The target is a Roseobacteraceae protein annotated as "histone acetyltransferase HPA2 and related acetyltransferase".

Target sequence, possibly a single domain: MLIRDAVQSDLPAVAAIHVASWRMAYRELLSDDYLGQPVADDLNGKWVGMDIPAEDILLVATDDNAVTGFIYVKGGKQPAYINNLHVDPTRKRAGIGAALMKAAAQTLIARGHNSAYLTVITDNAAAVDFYRKLGGAFGPKQDELLYGEPVQTYPVHWDDLRELAD

Starting nanobody (VHH), numbered sequentially along the chain: EVQLLESGGGLVQPGGSLRLSCAASGFTLSSYSTYWVRQAPGKGPEWVSTIIFIGGKTYYADSVKGRFTISRDNSKNTLYLQMNSLRAEDTAVYYCAKENYDSNHPKLDYRGQGTLVTVSS

The predicted pose of the binder on its target:
């Protein structure tokens, strides 16, 4: 497994992983009609041809030149915001998500960041367990609307990115 | 400050037509995929239609396909939903929304109060 900065030619694969991840994660919250072709066109529109801001970080995990996961971090402010972390749901290799988080933390530290955060839906037990094992500090539940549907989220933060980077 | 203001709802008989409008301000409509979502009494939100910002492709829920048409007028920064052959099950509050690509989750920005469409004989 190799983790590197994404290049423009990776972006179609990044979009495809994002689509697959959302189809799996939101099947019970979003309509099957939207999770068909509409979500694919939406996320391809976001990623393909995107100019990544210099302050942001987009890393891909690769296996024999195939993109197997990605992480996108908005680094324009402190704390840094982990906007997306997605792994190809068809891959059985453990640790891709953890490796992406570690590499992002190392990059953020090298750029002078001390901390980062994200939010996670409380009912996503696998993601909650994953971030807890990575030492994330969970704040209180927050009410949110996901396409008008009431859900709860945890804010999750790392006040010392060395906990992720080591 | 992003604003979305829905209008054009009302009471209509089955088989009738309505045109909904969504006036957008604080952002350029053509820079985001935009959506119509409806919520019937006692039900969760239902995606109705999307217009994709790149290329302007349109998509519809199966329940409305062939009857509803999403469009936008970029010069007026306004999204529309033309609703034809209306049925009782189309009764709902209709909201327009834009994609929020800055969220961890598939979140839409809802900024208006919606517009009520009632289809009743």
């Amino acid at each position: 497994m190799l983790i590197r900065d994404a290049v423009q030619s990776d972006l179609p694969a990044v979009a495809a992983i994002h689509v697959a991840s959302w189809r799996m994660a939101y099947r019970e919250l979003l309509s099957d009609d939207y999770l068909g072709q509409p979500v694919a066109d939406d996320l391809n529109g976001k990623w393909v041809g995107m100019d990544i801001p210099a302050e942001d970080i987009l890393l891909v995990a690769t296996d024999d030149n195939a993109v197997t996961g990605f992480i996108y971090v908005k680094g324009g402010k402190q704390p840094a915001y982990i906007n997306n972390l997605h792994v190809d749901p068809t891959r059985k290799r453990a640790g891709i998500g953890a490796a992406l988080m570690k590499a992002a933390a190392q990059t953020l530290i090298a750029r002078g960041h001390n901390s980062a955060y994200l939010t996670v839906i409380t009912d996503n037990a696998a993601a909650v367990d994953f971030y807890r094992k990575l030492g994330g500090a969970f704040g209180p539940k927050q009410d949110e609307l996901l396409y008008g549907e009431p859900v709860q989220t945890y804010p999750v933060h790392w006040d010392d990115l060395r906990e992720l980077a080591d | 400050e992003v604003q979305l203001l829905e209008s054009g709802g009302g009471l209509v008989q089955p088989g009738g037509s309505l045109r909904l409008s969504c006036a957008a301000s604080g952002f350029t409509l053509s820079s985001y995929s935009t959506y119509w979502v409806r919520q019937a009494p006692g039900k969760g939100p239902e995606w109705v239609s999307t217009i994709i910002f790149i290329g302007g492709k349109t998509y519809y829920a199966d329940s409305v396909k062939g009857r509803f048409t999403i469009s936008r007028d970029n010069s007026k920064n306004t999204l529309y939903l033309q609703m034809n052959s209306l049925r009782a099950e189309d009764t709902a509050v209709y909201y327009c929304a834009k994609e929020n690509y800055d969220s961890n989750h598939p979140k839409l920005d809802y900024r208006g109060q919606g517009t009520l469409v009632t289809v009743s004989s």

All structures and changes in binding described here are computed, not measured.

Consider the binder replacements D102K/K107V. Predicted affinity falls far below that of the starting nanobody, which remains the working design. In CDR3, D102 forms a salt bridge with target K74, while K107 only grazes target residues E144 to Y147. The variant cannot be placed reliably, so its contacts are unknown, but a lysine facing K74 would plausibly turn attraction into repulsion.

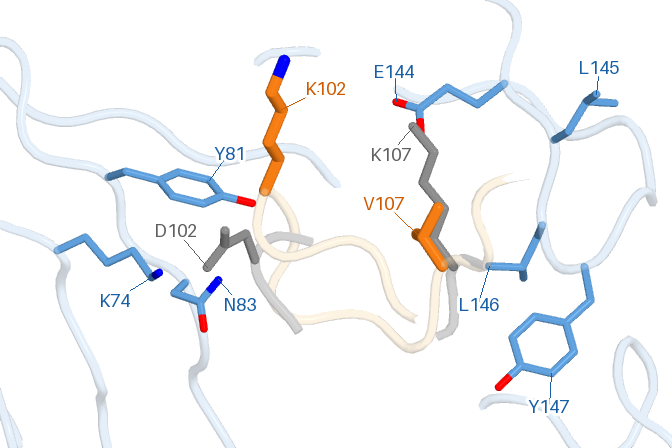
D102K/K107V overlaid on the earlier pose near target K74, Y81, N83 and E144 to Y147, with old side chains gray, new ones orange and target residues blue. Throughout, dashed lines are the polar contacts of just the one model drawn; the text goes by what most predictions agree on, which may be fewer bonds.

Calculations indicate that F53I/H105Y is roughly neutral toward complex formation, and the working design is unchanged. In CDR2, I53 rests against target G45 as the phenylalanine does. In CDR3, Y105 gives up the histidine's hydrogen bonds to target Y26 and T119 but reaches E144, L146 and T153, so broader packing may offset the lost bonds.

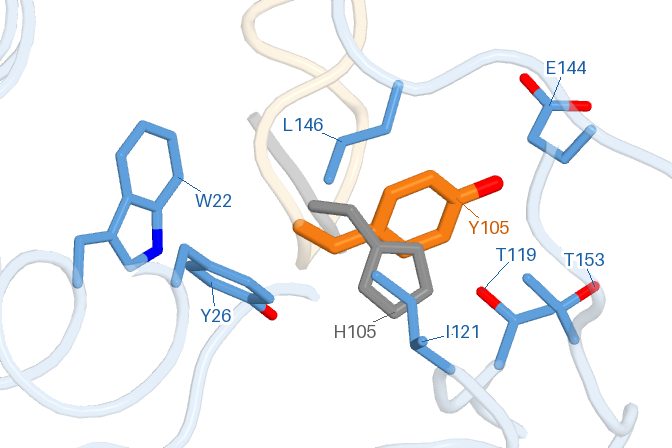
H105Y among target Y26, T119, I121, E144, L146 and T153.

Variant F53Y/P106G is modelled as a weaker binder and is set aside. Y53 adds a hydrogen bond to the backbone of target G45. In CDR3, P106 nestles among target W22, Y26, L30, L146 and Y147, whereas glycine offers only a backbone hydrogen bond to Y147. Emptying this hydrophobic pocket, and perhaps loosening the loop, is the likely cost.

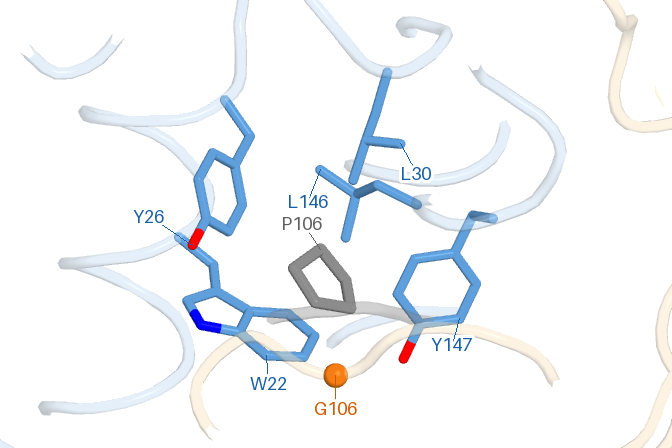
P106G with target W22, Y26, L30, L146 and Y147.

Carrying I52V/S103E, the modelled complex appears less stable, and neither replacement is kept. In CDR2, the shorter V52 still meets target D41 but no longer D42. In CDR3, a serine with little contact becomes a glutamate near target E144, and binder N104 loses hydrogen bonds to target Y81 and T119. Both charge repulsion and lost contact may contribute.

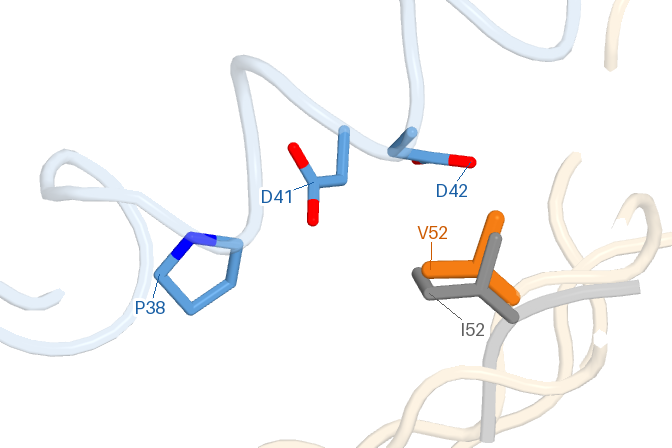
I52V beside target P38, D41 and D42.

With Y101K/S103V, the nanobody is predicted to bind less tightly, so the working design stands. Y101, in CDR3, hydrogen-bonds to target D42 and lies against K46. Lysine exchanges these contacts for backbone hydrogen bonds to target K74 and N83. Since binder position 103 makes little contact either way, losing the tyrosine is the likelier cause.

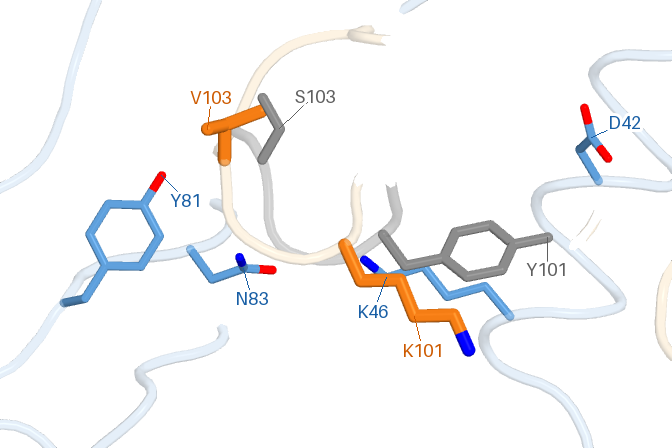
Y101K/S103V near target D42, K46, Y81 and N83.

F53Y/I54L/Y59E/D102E renders the binder less potent in the calculations and is dropped. No reliable bound arrangement emerges, so only the old contacts offer clues. Binder F53 and I54 touch target G45, and D102 pairs with target K74. Y59, in CDR2, lies along target Q37 and P38 and hydrogen-bonds to D41, an acid that a glutamate might repel.

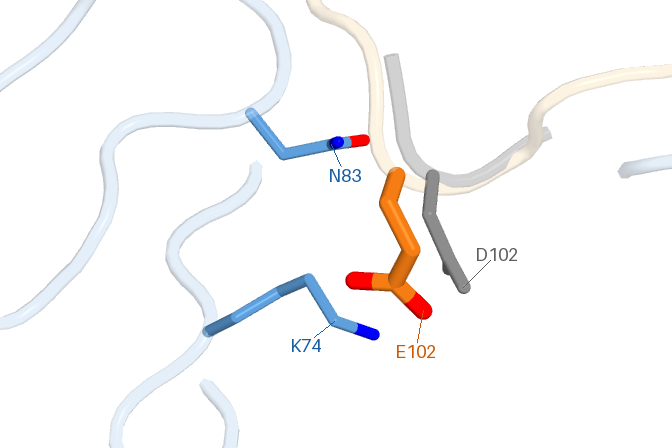
D102E with target K74 and N83.

Consider E99I/H105W. Predicted affinity is raised, and this variant becomes the working design. In CDR3, E99 hydrogen-bonds to target Y147 but sits close to the like-charged D42. Isoleucine removes both bond and charge while making little contact itself. W105 retains a hydrogen bond to target T119 and spreads its larger ring across I121, E144, L145, L146 and T153. Relieved repulsion and fuller packing are both plausible, and their shares cannot be separated.

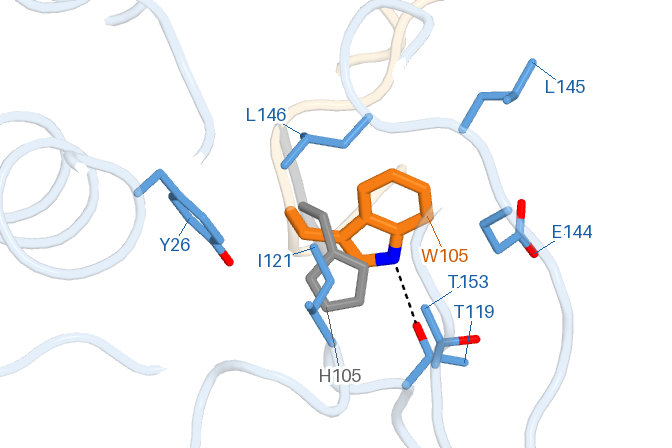
H105W among target Y26, T119, I121, E144, L145, L146 and T153.

Calculations indicate that I52H/Y101D strongly disfavors complex formation, and the pair is discarded. H52 preserves contact with target D41 and D42 and adds a hydrogen bond to the D41 backbone. D101, however, loses the tyrosine's bond to target D42 and scarcely reaches K46. The short acid seems the more probable liability.

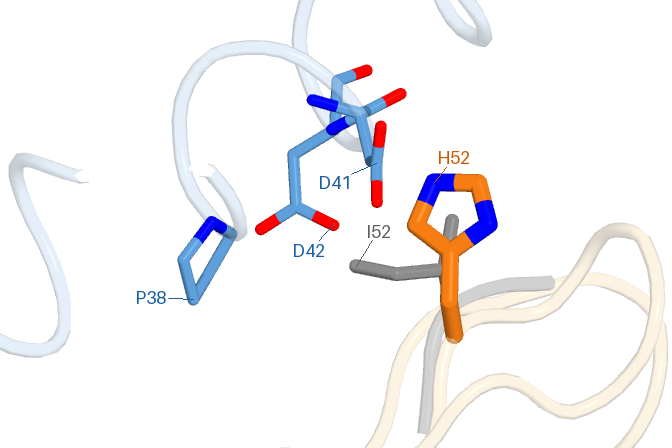
I52H beside target P38, D41 and D42.

Variant Y35W/Y110N is predicted to bind about as well as the working design and is not adopted. In CDR1, W35 still leans on target Y34 and Y147 but lacks the tyrosine's hydrogen bonds to Y34 and D42. At the end of CDR3, N110 lets go of target G148. These contacts may be dispensable, or balanced by new packing between binder W105 and target Y26.

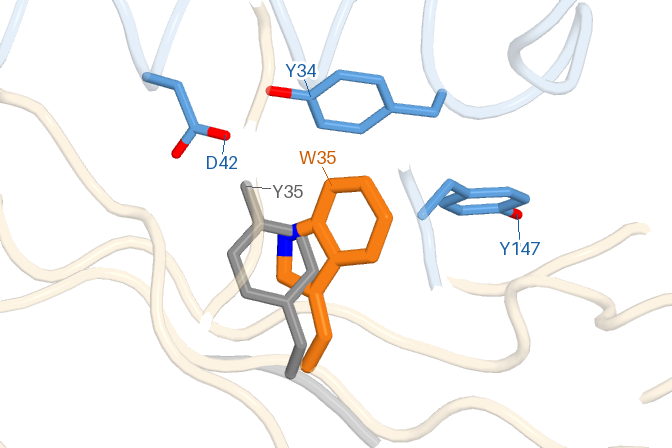
Y35W with target Y34, D42 and Y147.

Carrying I52L/N104S, the complex is computed to be less stable, and the working design is retained. L52 touches target D41 and D42 just as isoleucine does. In CDR3, N104 engages target Y81, N83 and T119, but serine keeps only the hydrogen bond to the T119 backbone. This polar site probably suits the longer reach and additional bonding capacity of an amide.

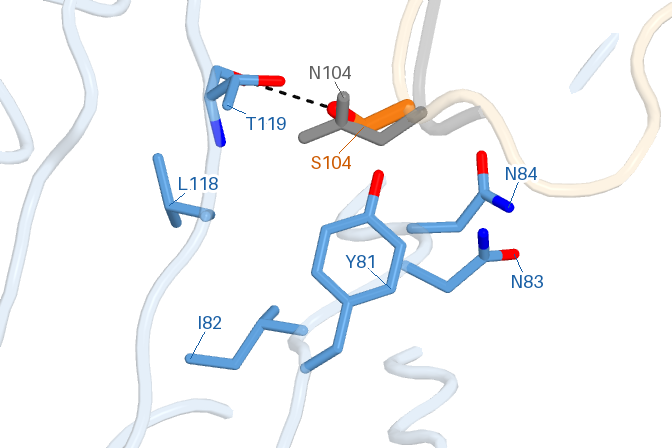
N104S near target Y81, I82, N83 and T119.

With I54V/P106L, the nanobody is predicted to bind more tightly, and both replacements join the working design. In CDR2, V54 maintains contact with target G45. L106 occupies the pocket at target W22, Y26 and Y147, reaches Y34, and forms backbone hydrogen bonds with Y26 and Y147. Unlike proline, leucine combines a hydrophobic side chain with a backbone NH, which may explain the gain. Binder I99 also settles against target W22.

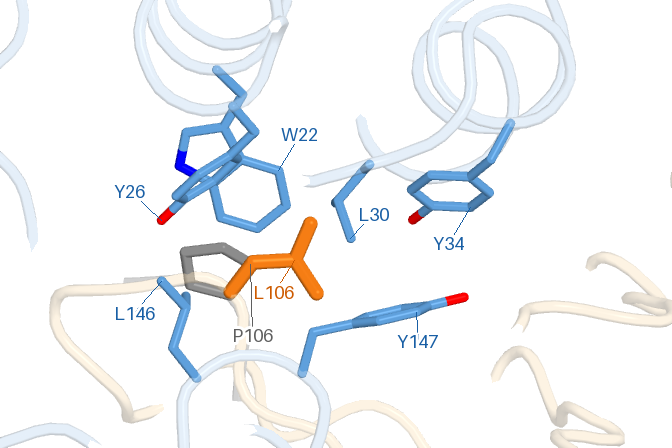
P106L among target W22, Y26, L30, Y34, L146 and Y147.

F53R/Y101E lowers the binder's predicted potency and is not taken up. R53 gains a salt bridge with target D42 and contact with K46. E101 stays against K46 but lacks the tyrosine's hydrogen bonds to it and to D42. Binder residues 102 to 104 also lose contacts with target Y81 and N83, so disturbance of CDR3 may outweigh the new ion pair.

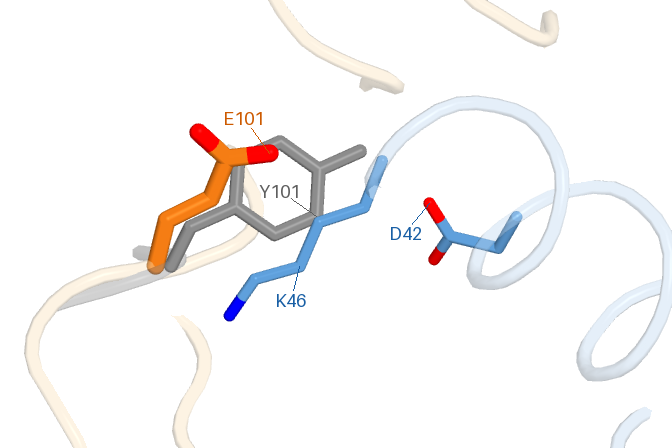
Y101E beside target D42 and K46.

Consider F53Y/D102V. Expected affinity is lowered, leaving the working design in place. Y53 again bonds to the backbone of target G45, but V102 forfeits the salt bridge with K74 and the backbone hydrogen bonds to Y81 and N83. Neighboring binder S103 and N104 shed hydrogen bonds too, suggesting that the aspartate anchors this stretch of the loop.

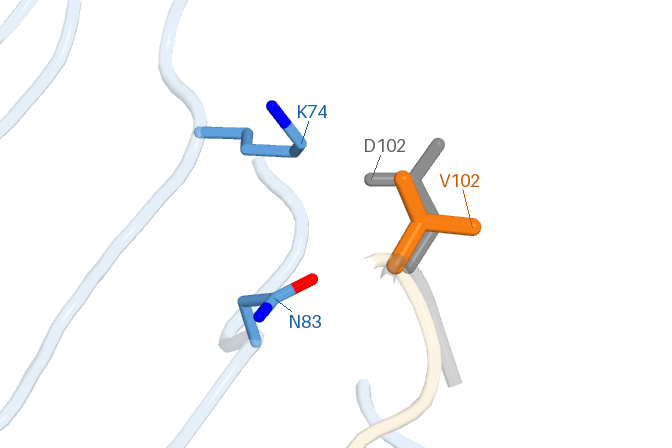
D102V with target K74 and N83.

Calculations indicate that I99F/Y101N/W105M/Y110I disfavors complex formation, and none of these replacements is retained. F99 still meets target W22, but N101 loses the tyrosine's hold on target D42 and K46, and I110 only brushes target G148. M105 keeps target I121 and T153 while losing T119, E144, L145 and L146. With losses so widely spread, no single cause can be assigned.

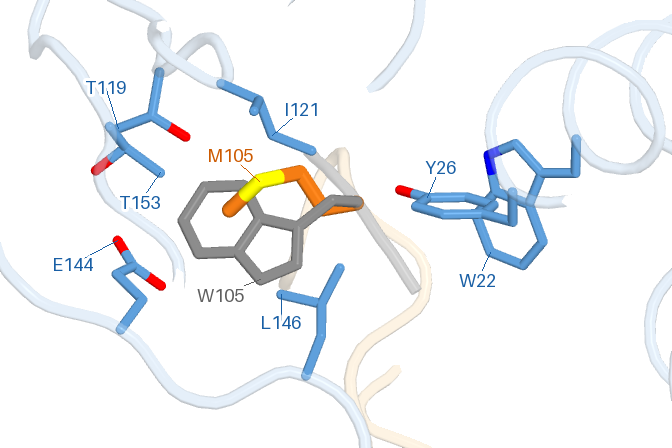
W105M among target T119, I121, E144, L146 and T153.

Variant F53R/Y101E/L108F/Y110G is modelled as an improved binder and becomes the working design. R53 again pairs with target D42, and E101 lies against target K46. In CDR3, F108 takes over the leucine's contact with target Y147, while G110 makes no lasting contact. In the binder framework, P45 now touches Y147, and W47 trades packing against it for a backbone hydrogen bond. Because F53R/Y101E alone fares worse on the same background, L108F/Y110G accounts for the reversal, perhaps by improving the fit around Y147. Whether that pair would help by itself is untested.

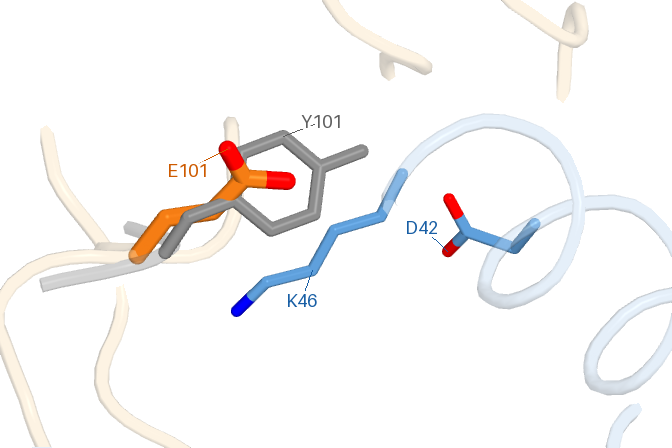
Y101E, as part of F53R/Y101E/L108F/Y110G, with target D42 and K46.

Carrying I99D/W105Y, the modelled complex appears far less stable, and the variant is rejected. D99 abandons target W22 and restores an acid at a position where glutamate lies near target D42. Y105 covers target I121 and T153 but not T119, E144 or L146. Both the charge and the smaller ring probably matter, although their effects are not resolved.

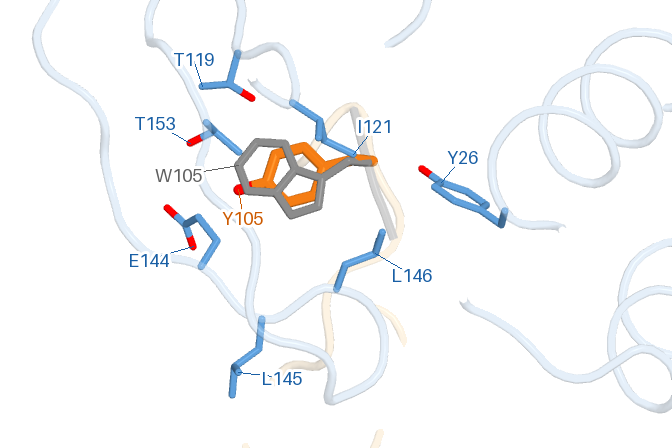
W105Y among target T119, I121, E144, L146 and T153.

With V54I/L106P, the nanobody is predicted to bind much less tightly, so V54 and L106 stay. I54 restores firmer contact with target G45. P106 still sits among target W22, Y26 and L30, but loses the packing against Y147 and the backbone hydrogen bonds to Y26 and Y147. Binder W47 also loses its bond to Y147. These contacts point to position 106, though no variant changes it alone.

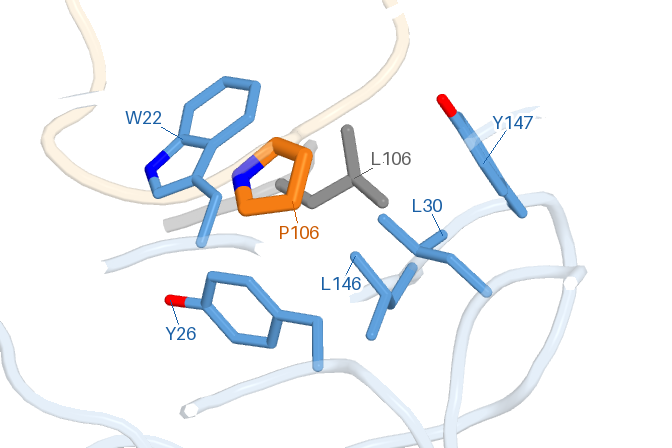
L106P with target W22, Y26, L30, L146 and Y147.

The best design overall carries F53R/I54V/E99I/Y101E/H105W/P106L/L108F/Y110G. It is predicted to bind far better than the starting nanobody, with a confidently modelled interface.

Final sequence: EVQLLESGGGLVQPGGSLRLSCAASGFTLSSYSTYWVRQAPGKGPEWVSTIIRVGGKTYYADSVKGRFTISRDNSKNTLYLQMNSLRAEDTAVYYCAKINEDSNWLKFDGRGQGTLVTVSS

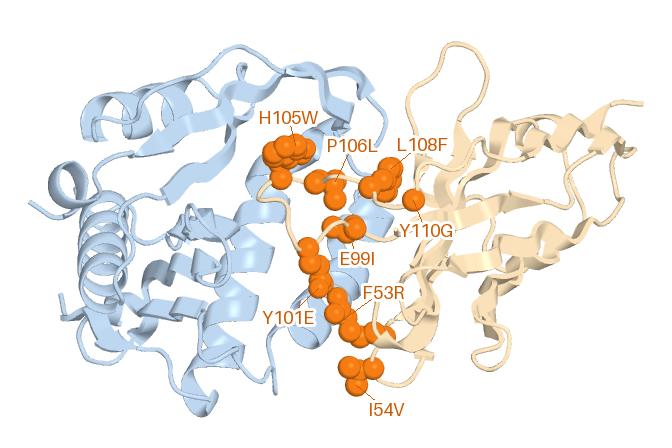
The whole final complex, with the target pale blue, the binder pale orange and side chains that differ from the start as orange spheres.

For this target, the predictions favor a CDR3 that combines hydrophobic bulk with polar anchors, although individual roles are inferred from grouped replacements. Binder position 105 suits a large aromatic ring spanning target T119, I121, L146 and T153. Position 106 suits an aliphatic residue that fills the pocket at target W22 and Y26 and bonds through its backbone to Y147. Isoleucine at 99 adds contact with W22, and phenylalanine at 108, together with glycine at 110, is favored beside Y147. The polar anchors are binder D102, paired with target K74, and binder N104, engaging target Y81, N83 and T119. Outside CDR3, binder S33, Y35, R53, K57 and Y59 offer hydrogen bonds or positive charge to target D41 and D42, while binder W47 and I52 supply packing along the same helical region.

The predictions disfavor variants that put acids at binder positions 59, 99 or 103, near acidic target residues, or that replace D102 or N104. They also argue against exchanging W105 for a smaller side chain, or using glycine or proline at 106. Position 101 depends on context: every variant that replaces its tyrosine is predicted to bind less well, except when glutamate is accompanied by R53, F108 and G110.